# Editing a nanobody against a DUF2019 domain protein

The surface this nanobody covers is mostly helical, with exposed isoleucines and aromatic rings, a scattering of glutamates, and a C-terminal tail whose backbone is available for hydrogen bonding. It belongs to a DUF2019 domain-containing protein from Bacteroidota.

Target sequence: MKKIVDIETALKMFEDASITQVESTENGNYKVGNKNYEKVINAASFLKSQNSIESLFQLLDHQHKGPRLWSACYILHLDEKKAIKVLKEISKQAGIIGSTAEITLDEWKKGNLTFL

Starting nanobody: EVQLVESGGGLVQAGDSLRLSCTASGRIYSNSLFAWFRQAPGKEREFVSVINWTSGSADYADSVRGRFSISADSAKNTVYLQMNSLKPEDTAVYYCAVIQLEKRDDSSATIWYEHWGQGTQVTVSS

Backbone model:
Amino acid sequence: MKKIVDIETALKMFEDASITQVESTENGNYKVGNKNYEKVINAASFLKSQNSIESLFQLLDHQHKGPRLWSACYILHLDEKKAIKVLKEISKQAGIIGSTAEITLDEWKKGNLTFL
Amino acid sequence: EVQLVESGGGLVQAGDSLRLSCTASGRIYSNSLFAWFRQAPGKEREFVSVINWTSGSADYADSVRGRFSISADSAKNTVYLQMNSLKPEDTAVYYCAVIQLEKRDDSSATIWYEHWGQGTQVTVSS
Repeated sequence: MKKIVDIETALKMFEDASITQVESTENGNYKVGNKNYEKVINAASFLKSQNSIESLFQLLDHQHKGPRLWSACYILHLDEKKAIKVLKEISKQAGIIGSTAEITLDEWKKGNLTFL
Repeated sequence: EVQLVESGGGLVQAGDSLRLSCTASGRIYSNSLFAWFRQAPGKEREFVSVINWTSGSADYADSVRGRFSISADSAKNTVYLQMNSLKPEDTAVYYCAVIQLEKRDDSSATIWYEHWGQGTQVTVSS
């Protein structure tokens, strides 16, 4: 696993891994999907350790739904209204990723989510 | 540990119906998704259908929409895939998966986990 050494590297890893995770999961390639989900988590953990988790705000309007989904998850604790708006939009999409966003919203409402 | 067992596969003729079952053992949370994927010989695995375990909301790949129906029976810890108007192109190994949020024991973090079954063969002859 490549070592994360700065905020720019962490953001790039978060972005790239979010794209790959979503595409792999939609195709049932769960080994690749799981590996990239770990990269998303590791990148987010690094950003938190650097007091820079708010840098994920720039991914909320990304062209690909992967970075939008995963960044919104970590933004829930920072800007609930903005994160919920993004998750609701993704939840309208058909398939596994839309369903993932729907469940994320439901569990957030119940108080059951802690990302990081 | 979540374990999934698929059943109901077999050899049928084009136009026939089959119902696949996926029975889960272990902890299934209300926040779970059950999905069916399939893999034909020489092809990549592809999405077939997904259902939200609690709400019953379902979705389908375009290639099966209108012919396949997914449903859940929470009392039996089972998800079904009703496959109607089967075509030779539906021939594949069908896999069940559950995708759910679980809390890690060694942290407060909530993580998506996937658990997969071993698959059941469906063969549709012309």

Numbering runs sequentially along each chain and follows no antibody scheme. At the outset, binder F37, F47, V50 and I99 surround target I96, binder L33 lies against target S99 and I103, and binder W112 sits among target Y37, W70, T100 and I103. Each mutant is compared with the best design so far, the parent sequence. All structures and outcomes here are computed predictions, untested by experiment.

## L33Y/T110S/W112F

Incorporating L33Y/T110S/W112F is predicted to leave affinity about the same. Binder Y33 adds a hydrogen bond to target E102, and binder S110 preserves the bonds to target T114. The smaller ring at 112 keeps the tryptophan's partners and also meets target F115. The parent sequence stays.

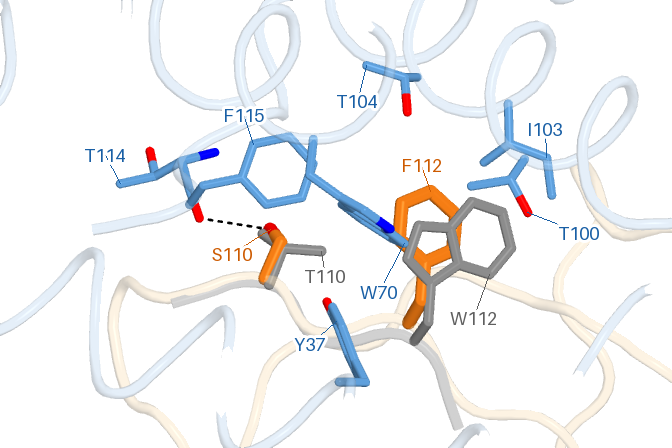
W112F and T110S near target Y37, W70 and T114, with old side chains gray, new ones orange and target residues blue. These views use one predicted model apiece and draw its polar contacts as dashes; the discussion ignores those that don't recur across predictions.

## N31D/L33W

Predicted binding after N31D/L33W is sharply reduced. In CDR1, the aspartate brings a negative charge close to target E107, while the tryptophan keeps target I103 but loses S99. Charge repulsion and awkward bulk could both contribute.

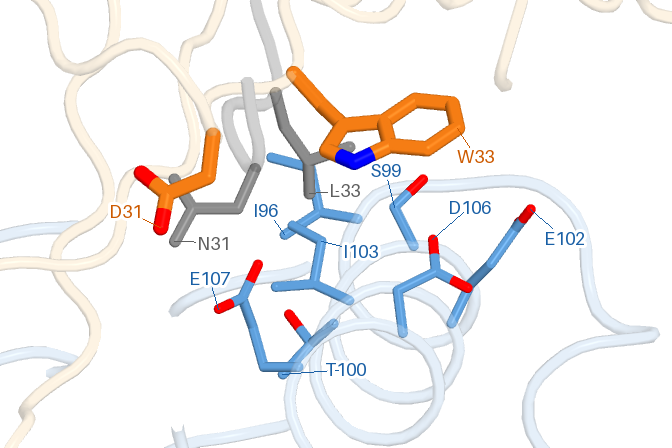
L33W and N31D beside target S99, I103 and E107.

## L33Y/S55A/D59N

The L33Y/S55A/D59N mutant is expected to bind worse. In CDR2, D59 rests against target A94 and hydrogen-bonds to the target G95 backbone, and asparagine does neither. The tyrosine now reaches only target I103, while binder position 55 has no lasting contact in either form.

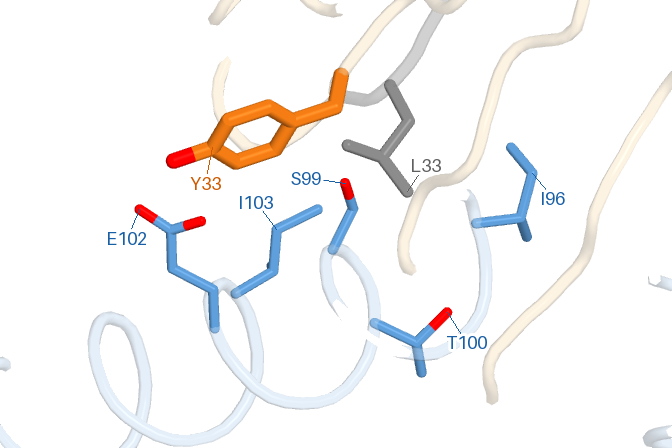
L33Y with target S99, E102 and I103.

## L33G/V50A/S55G

Set against the parent sequence, L33G/V50A/S55G is inferior in modelled binding. Binder G33 only grazes target I103, and binder A50 gives up target G95 and I96. Binder F47 loses target I96 too, so thinner hydrophobic packing is a plausible cause. Binder position 55 remains out of contact.

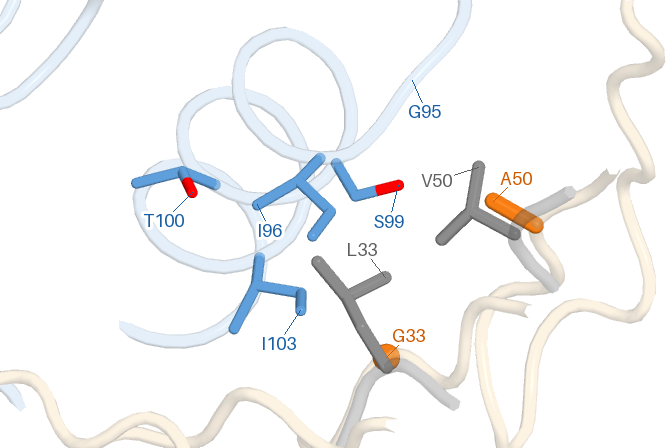
L33G and V50A near target G95, I96, S99 and I103.

## N31A/A109R

If the binder acquires N31A/A109R, the complex is predicted to be more stable. Binder A31 still lies against target E107. In CDR3, A109 hardly reaches target T114, whereas the long arginine packs against target L116. That added reach may be the benefit, though the edits are not tested separately. Both enter the parent sequence.

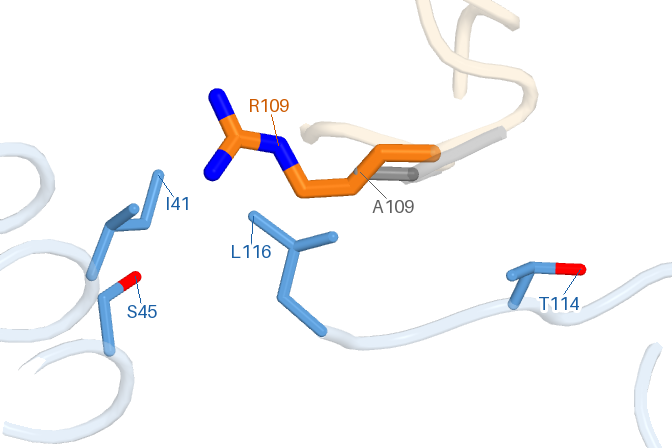
A109R with target I41, T114 and L116.

## A31F/S32A/L33H

With A31F/S32A/L33H, the computed verdict for binding is severe impairment. The local contacts hardly explain it: binder F31 adds target I103, binder H33 hydrogen-bonds to target S99, and S32A removes only a glancing touch. Further off, binder F47 loses target I96 and binder D59 loses target A94 and G95, suggesting that the altered CDR1 unsettles its neighbours.

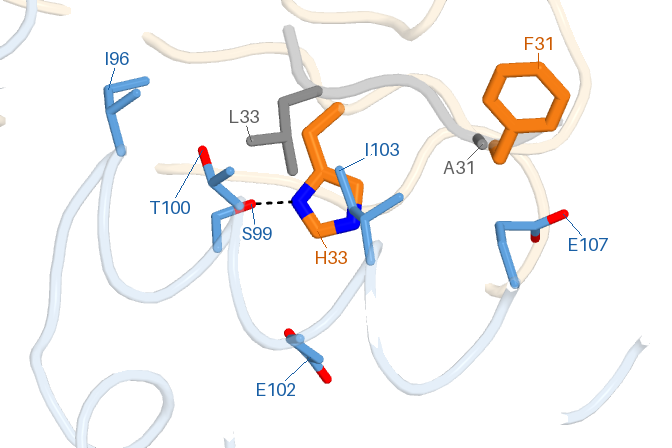
L33H and A31F beside target S99, I103 and E107.

## I111A/W112F/E114G

Incorporating I111A/W112F/E114G is predicted to reduce affinity. These CDR3 edits give up packing on target I41, the tryptophan's seat around target Y37 and W70, and a hydrogen bond to target T25, respectively. The nanobody shifts, and its backbone pairing with target T114 breaks. W112F is tolerated in the first mutant, so the accompanying edits or the combination probably matter.

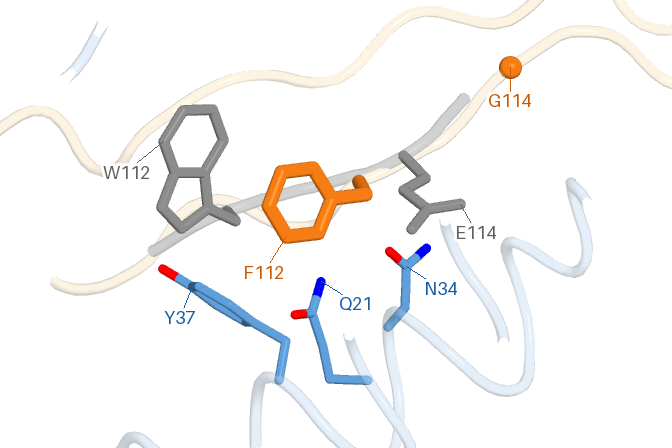
W112F and E114G near target Q21, N34 and Y37, with the old binder laid onto the new pose.

## S32T/A35G

Modelled binding after S32T/A35G is reduced. Serine and threonine at binder position 32 both just brush target I103, but A35G removes a methyl group that touches target I96. That loss, or glycine's flexibility, may be responsible.

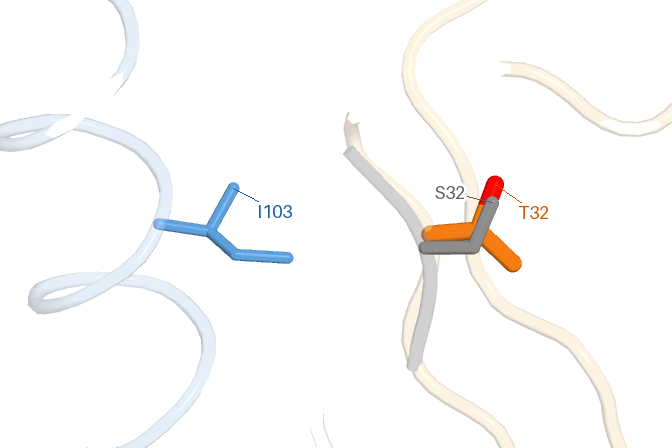
S32T next to target I103.

## L33I/I99R/T110N

The L33I/I99R/T110N mutant is expected to bind about as well as the parent sequence. Binder I33 adds target T100, binder R99 hydrogen-bonds to target T25 and T100, and binder N110 picks up target L113. The cost of burying arginine, or the lost bond from binder D59 to target G95, may offset these gains. The edits are not kept.

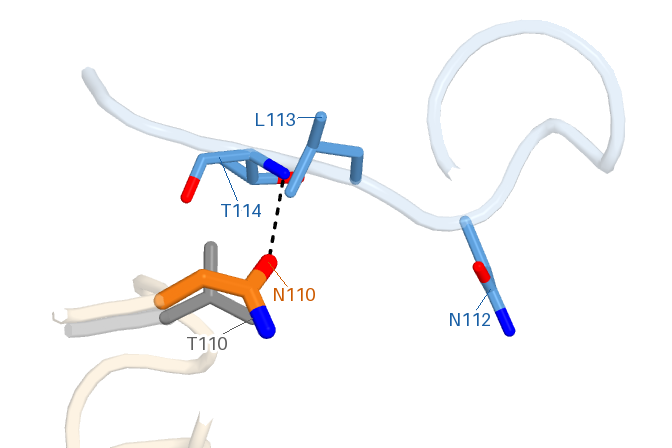
T110N alongside target N112, L113 and T114.

## L33Y/S57R/T110N

Against the parent sequence, L33Y/S57R/T110N comes out superior in predicted binding. Where S57 in CDR2 has no steady partner, arginine forms a salt bridge with target E102, which also gains a hydrogen bond from binder N52. The tyrosine extends its packing to target I96 and T100, hydrogen-bonding to the latter, and the asparagine again meets target L113.

L33Y and T110N each appear in earlier mutants without a net gain, which points toward the new charge pair without isolating it. All three edits are carried forward.

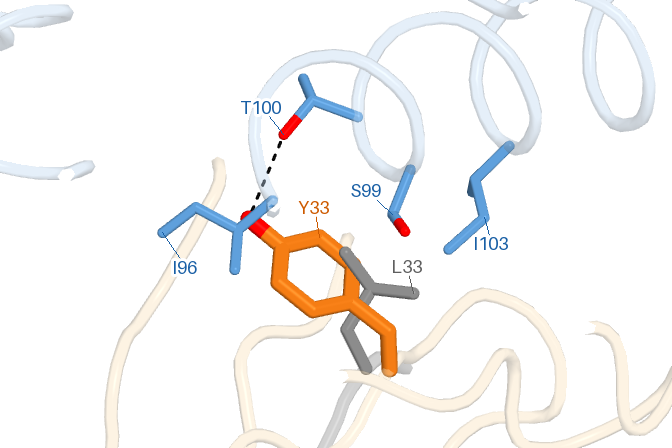
L33Y among target I96, S99, T100 and I103.

## S32A/S107T/I111R

Once the binder acquires S32A/S107T/I111R, the modelled complex is more stable. In the parent sequence, I111 leans on target Y37, whereas arginine lies against target I41. Binder position 32 stays marginal and 107 stays out of contact. The benefit may be indirect, since binder R57 gains hydrogen bonds to the target backbone at S91 and Q93, and binder N110 reaches target F115. This mutant becomes the parent sequence.

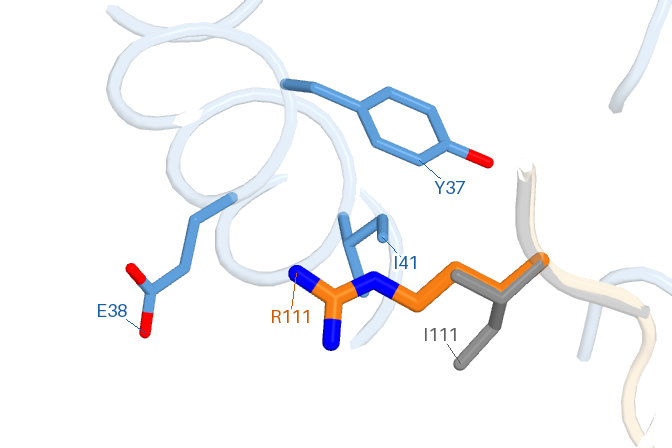
I111R beside target Y37, E38 and I41.

## Y33I/R57S/N110T

If Y33I/R57S/N110T is introduced, the prediction is impaired binding. Isoleucine keeps the tyrosine's packing partners, but serine is too short for the bonds to target S91 and Q93 and has no charge to pair with target E102. Threonine retains the hydrogen bonds to target T114 while shedding the packing around them. Losing the arginine looks the likeliest cause.

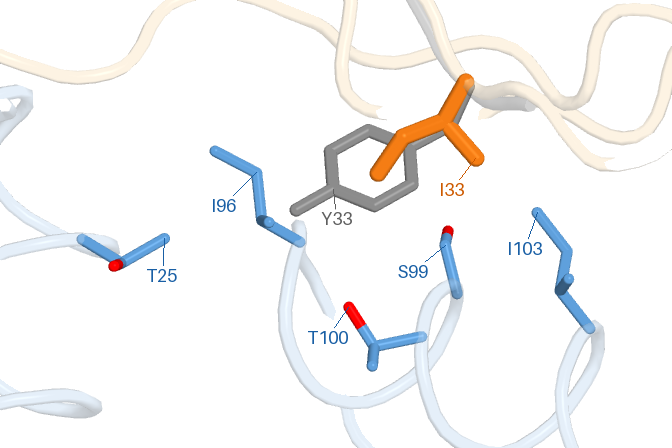
Y33I with target I96, S99 and I103.

## Y33V/K103Y/R111Y

Incorporating Y33V/K103Y/R111Y is predicted to reduce affinity greatly. Binder V33 falls short of target I96, binder Y103 loses the lysine's faint touch on target N112 and T114, and binder Y111 still meets target I41. Binder R57 and N110 also lose some contacts. These changes seem modest for so large a drop, and removing two positive charges near a glutamate-bearing surface may contribute.

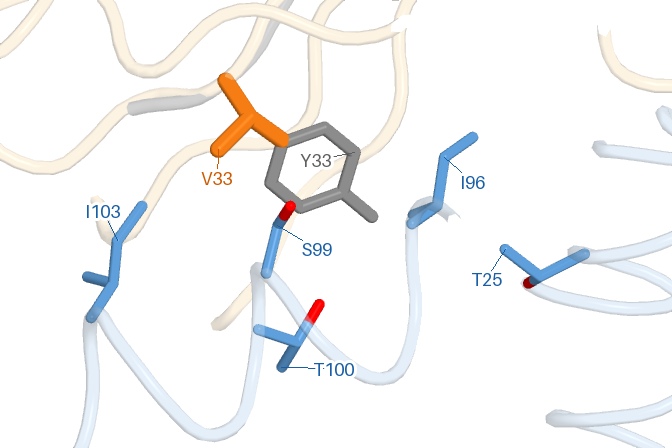
Y33V facing target I96, S99 and I103.

## S108H/E114Y

Computed binding after S108H/E114Y is reduced. Binder E114 packs against target Y30 and N34 and hydrogen-bonds to the latter, while tyrosine turns to target Q21 and T25, apparently a poorer exchange. Binder position 108 skims target T114 either way, and binder R57 loses its bond to target Q93.

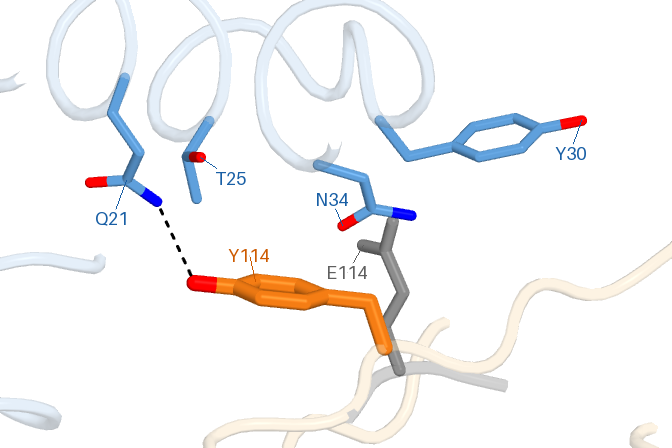
E114Y among target Q21, T25, Y30 and N34.

## R109Y/W112N

The R109Y/W112N mutant is expected to bind far worse. A small polar asparagine cannot cover the surface that tryptophan does: it still touches target Y37 but loses target W70, T100 and I103. Binder Y109 trades target F115 and L116 for T114, and the backbone pairing between binder N110 and target T114 disappears. Both edits plausibly loosen CDR3.

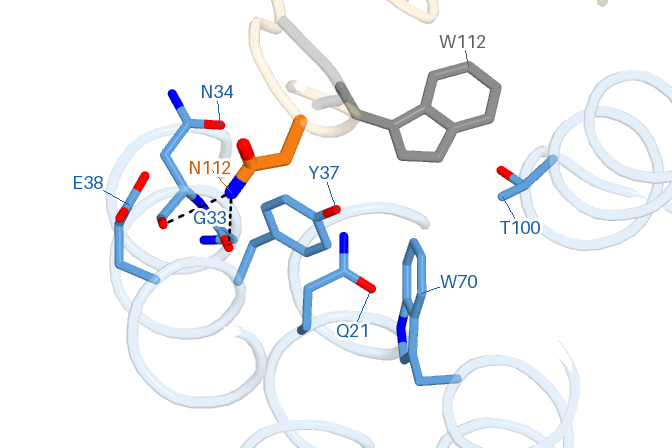
W112N near target Y37, W70 and T100.

## S108A/N110H

Compared with the parent sequence, S108A/N110H is essentially indistinguishable in predicted binding. Alanine, like serine, only grazes target T114. Histidine keeps target L113 and the hydrogen bonds to target T114, so the asparagine's extra packing on target T114 and F115 appears dispensable. The parent sequence is retained.

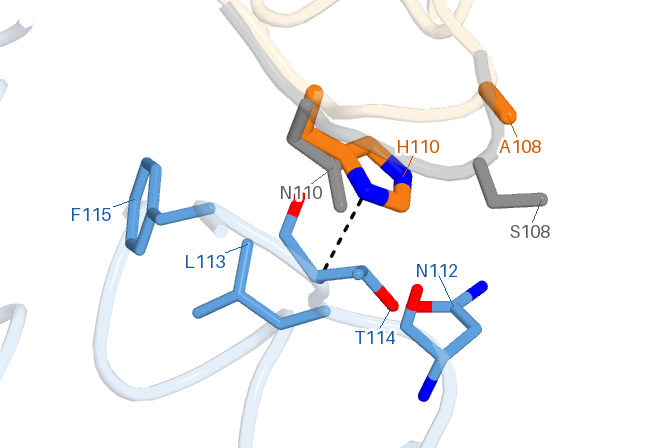
N110H and S108A along target L113, T114 and F115.

## The design with N31A/S32A/L33Y/S57R/S107T/A109R/T110N/I111R

The best design overall combines N31A/A109R, L33Y/S57R/T110N and S32A/S107T/I111R. It is predicted to bind far better than the starting nanobody, with a confidently modelled interface.

Final nanobody: EVQLVESGGGLVQAGDSLRLSCTASGRIYSAAYFAWFRQAPGKEREFVSVINWTSGRADYADSVRGRFSISADSAKNTVYLQMNSLKPEDTAVYYCAVIQLEKRDDTSRNRWYEHWGQGTQVTVSS

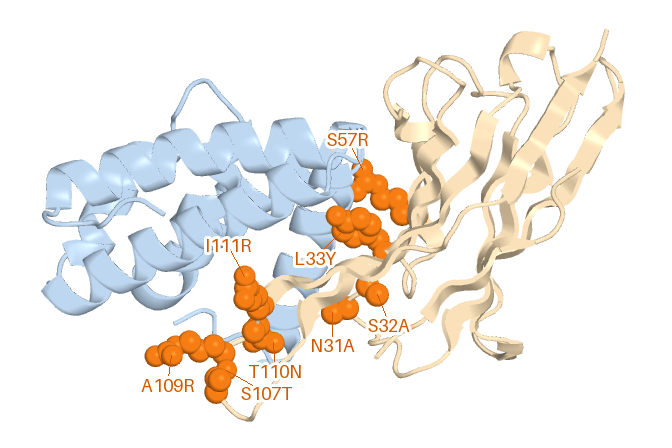
The whole final complex, with the target pale blue, the binder pale orange and side chains that differ from the start as orange spheres.

## What this target wants from a binder

The predictions favor two hydrophobic anchors. Binder Y33, F37, F47 and V50 enclose target I96, and an aromatic at binder position 112 sits against target Y37, W70, T100 and I103. Tryptophan serves there, and phenylalanine is tolerated in one of two settings.

Around these anchors, the models favor arginine at binder position 57 for target E102, aspartate at 59 for the target G95 backbone, and glutamate at 114 for target N34. Arginines at binder positions 109 and 111 reach target L116 and I41. Binder position 110 accepts several polar side chains, all preserving the backbone pairing with target T114.

Because the edits come in groups, individual preferences remain inferences. The predictions nonetheless argue against an acid at binder position 31 facing target E107, against cutting back the side chains around target I96, against combining new bulky rings at binder positions 31 and 33, and against a small polar residue at binder position 112.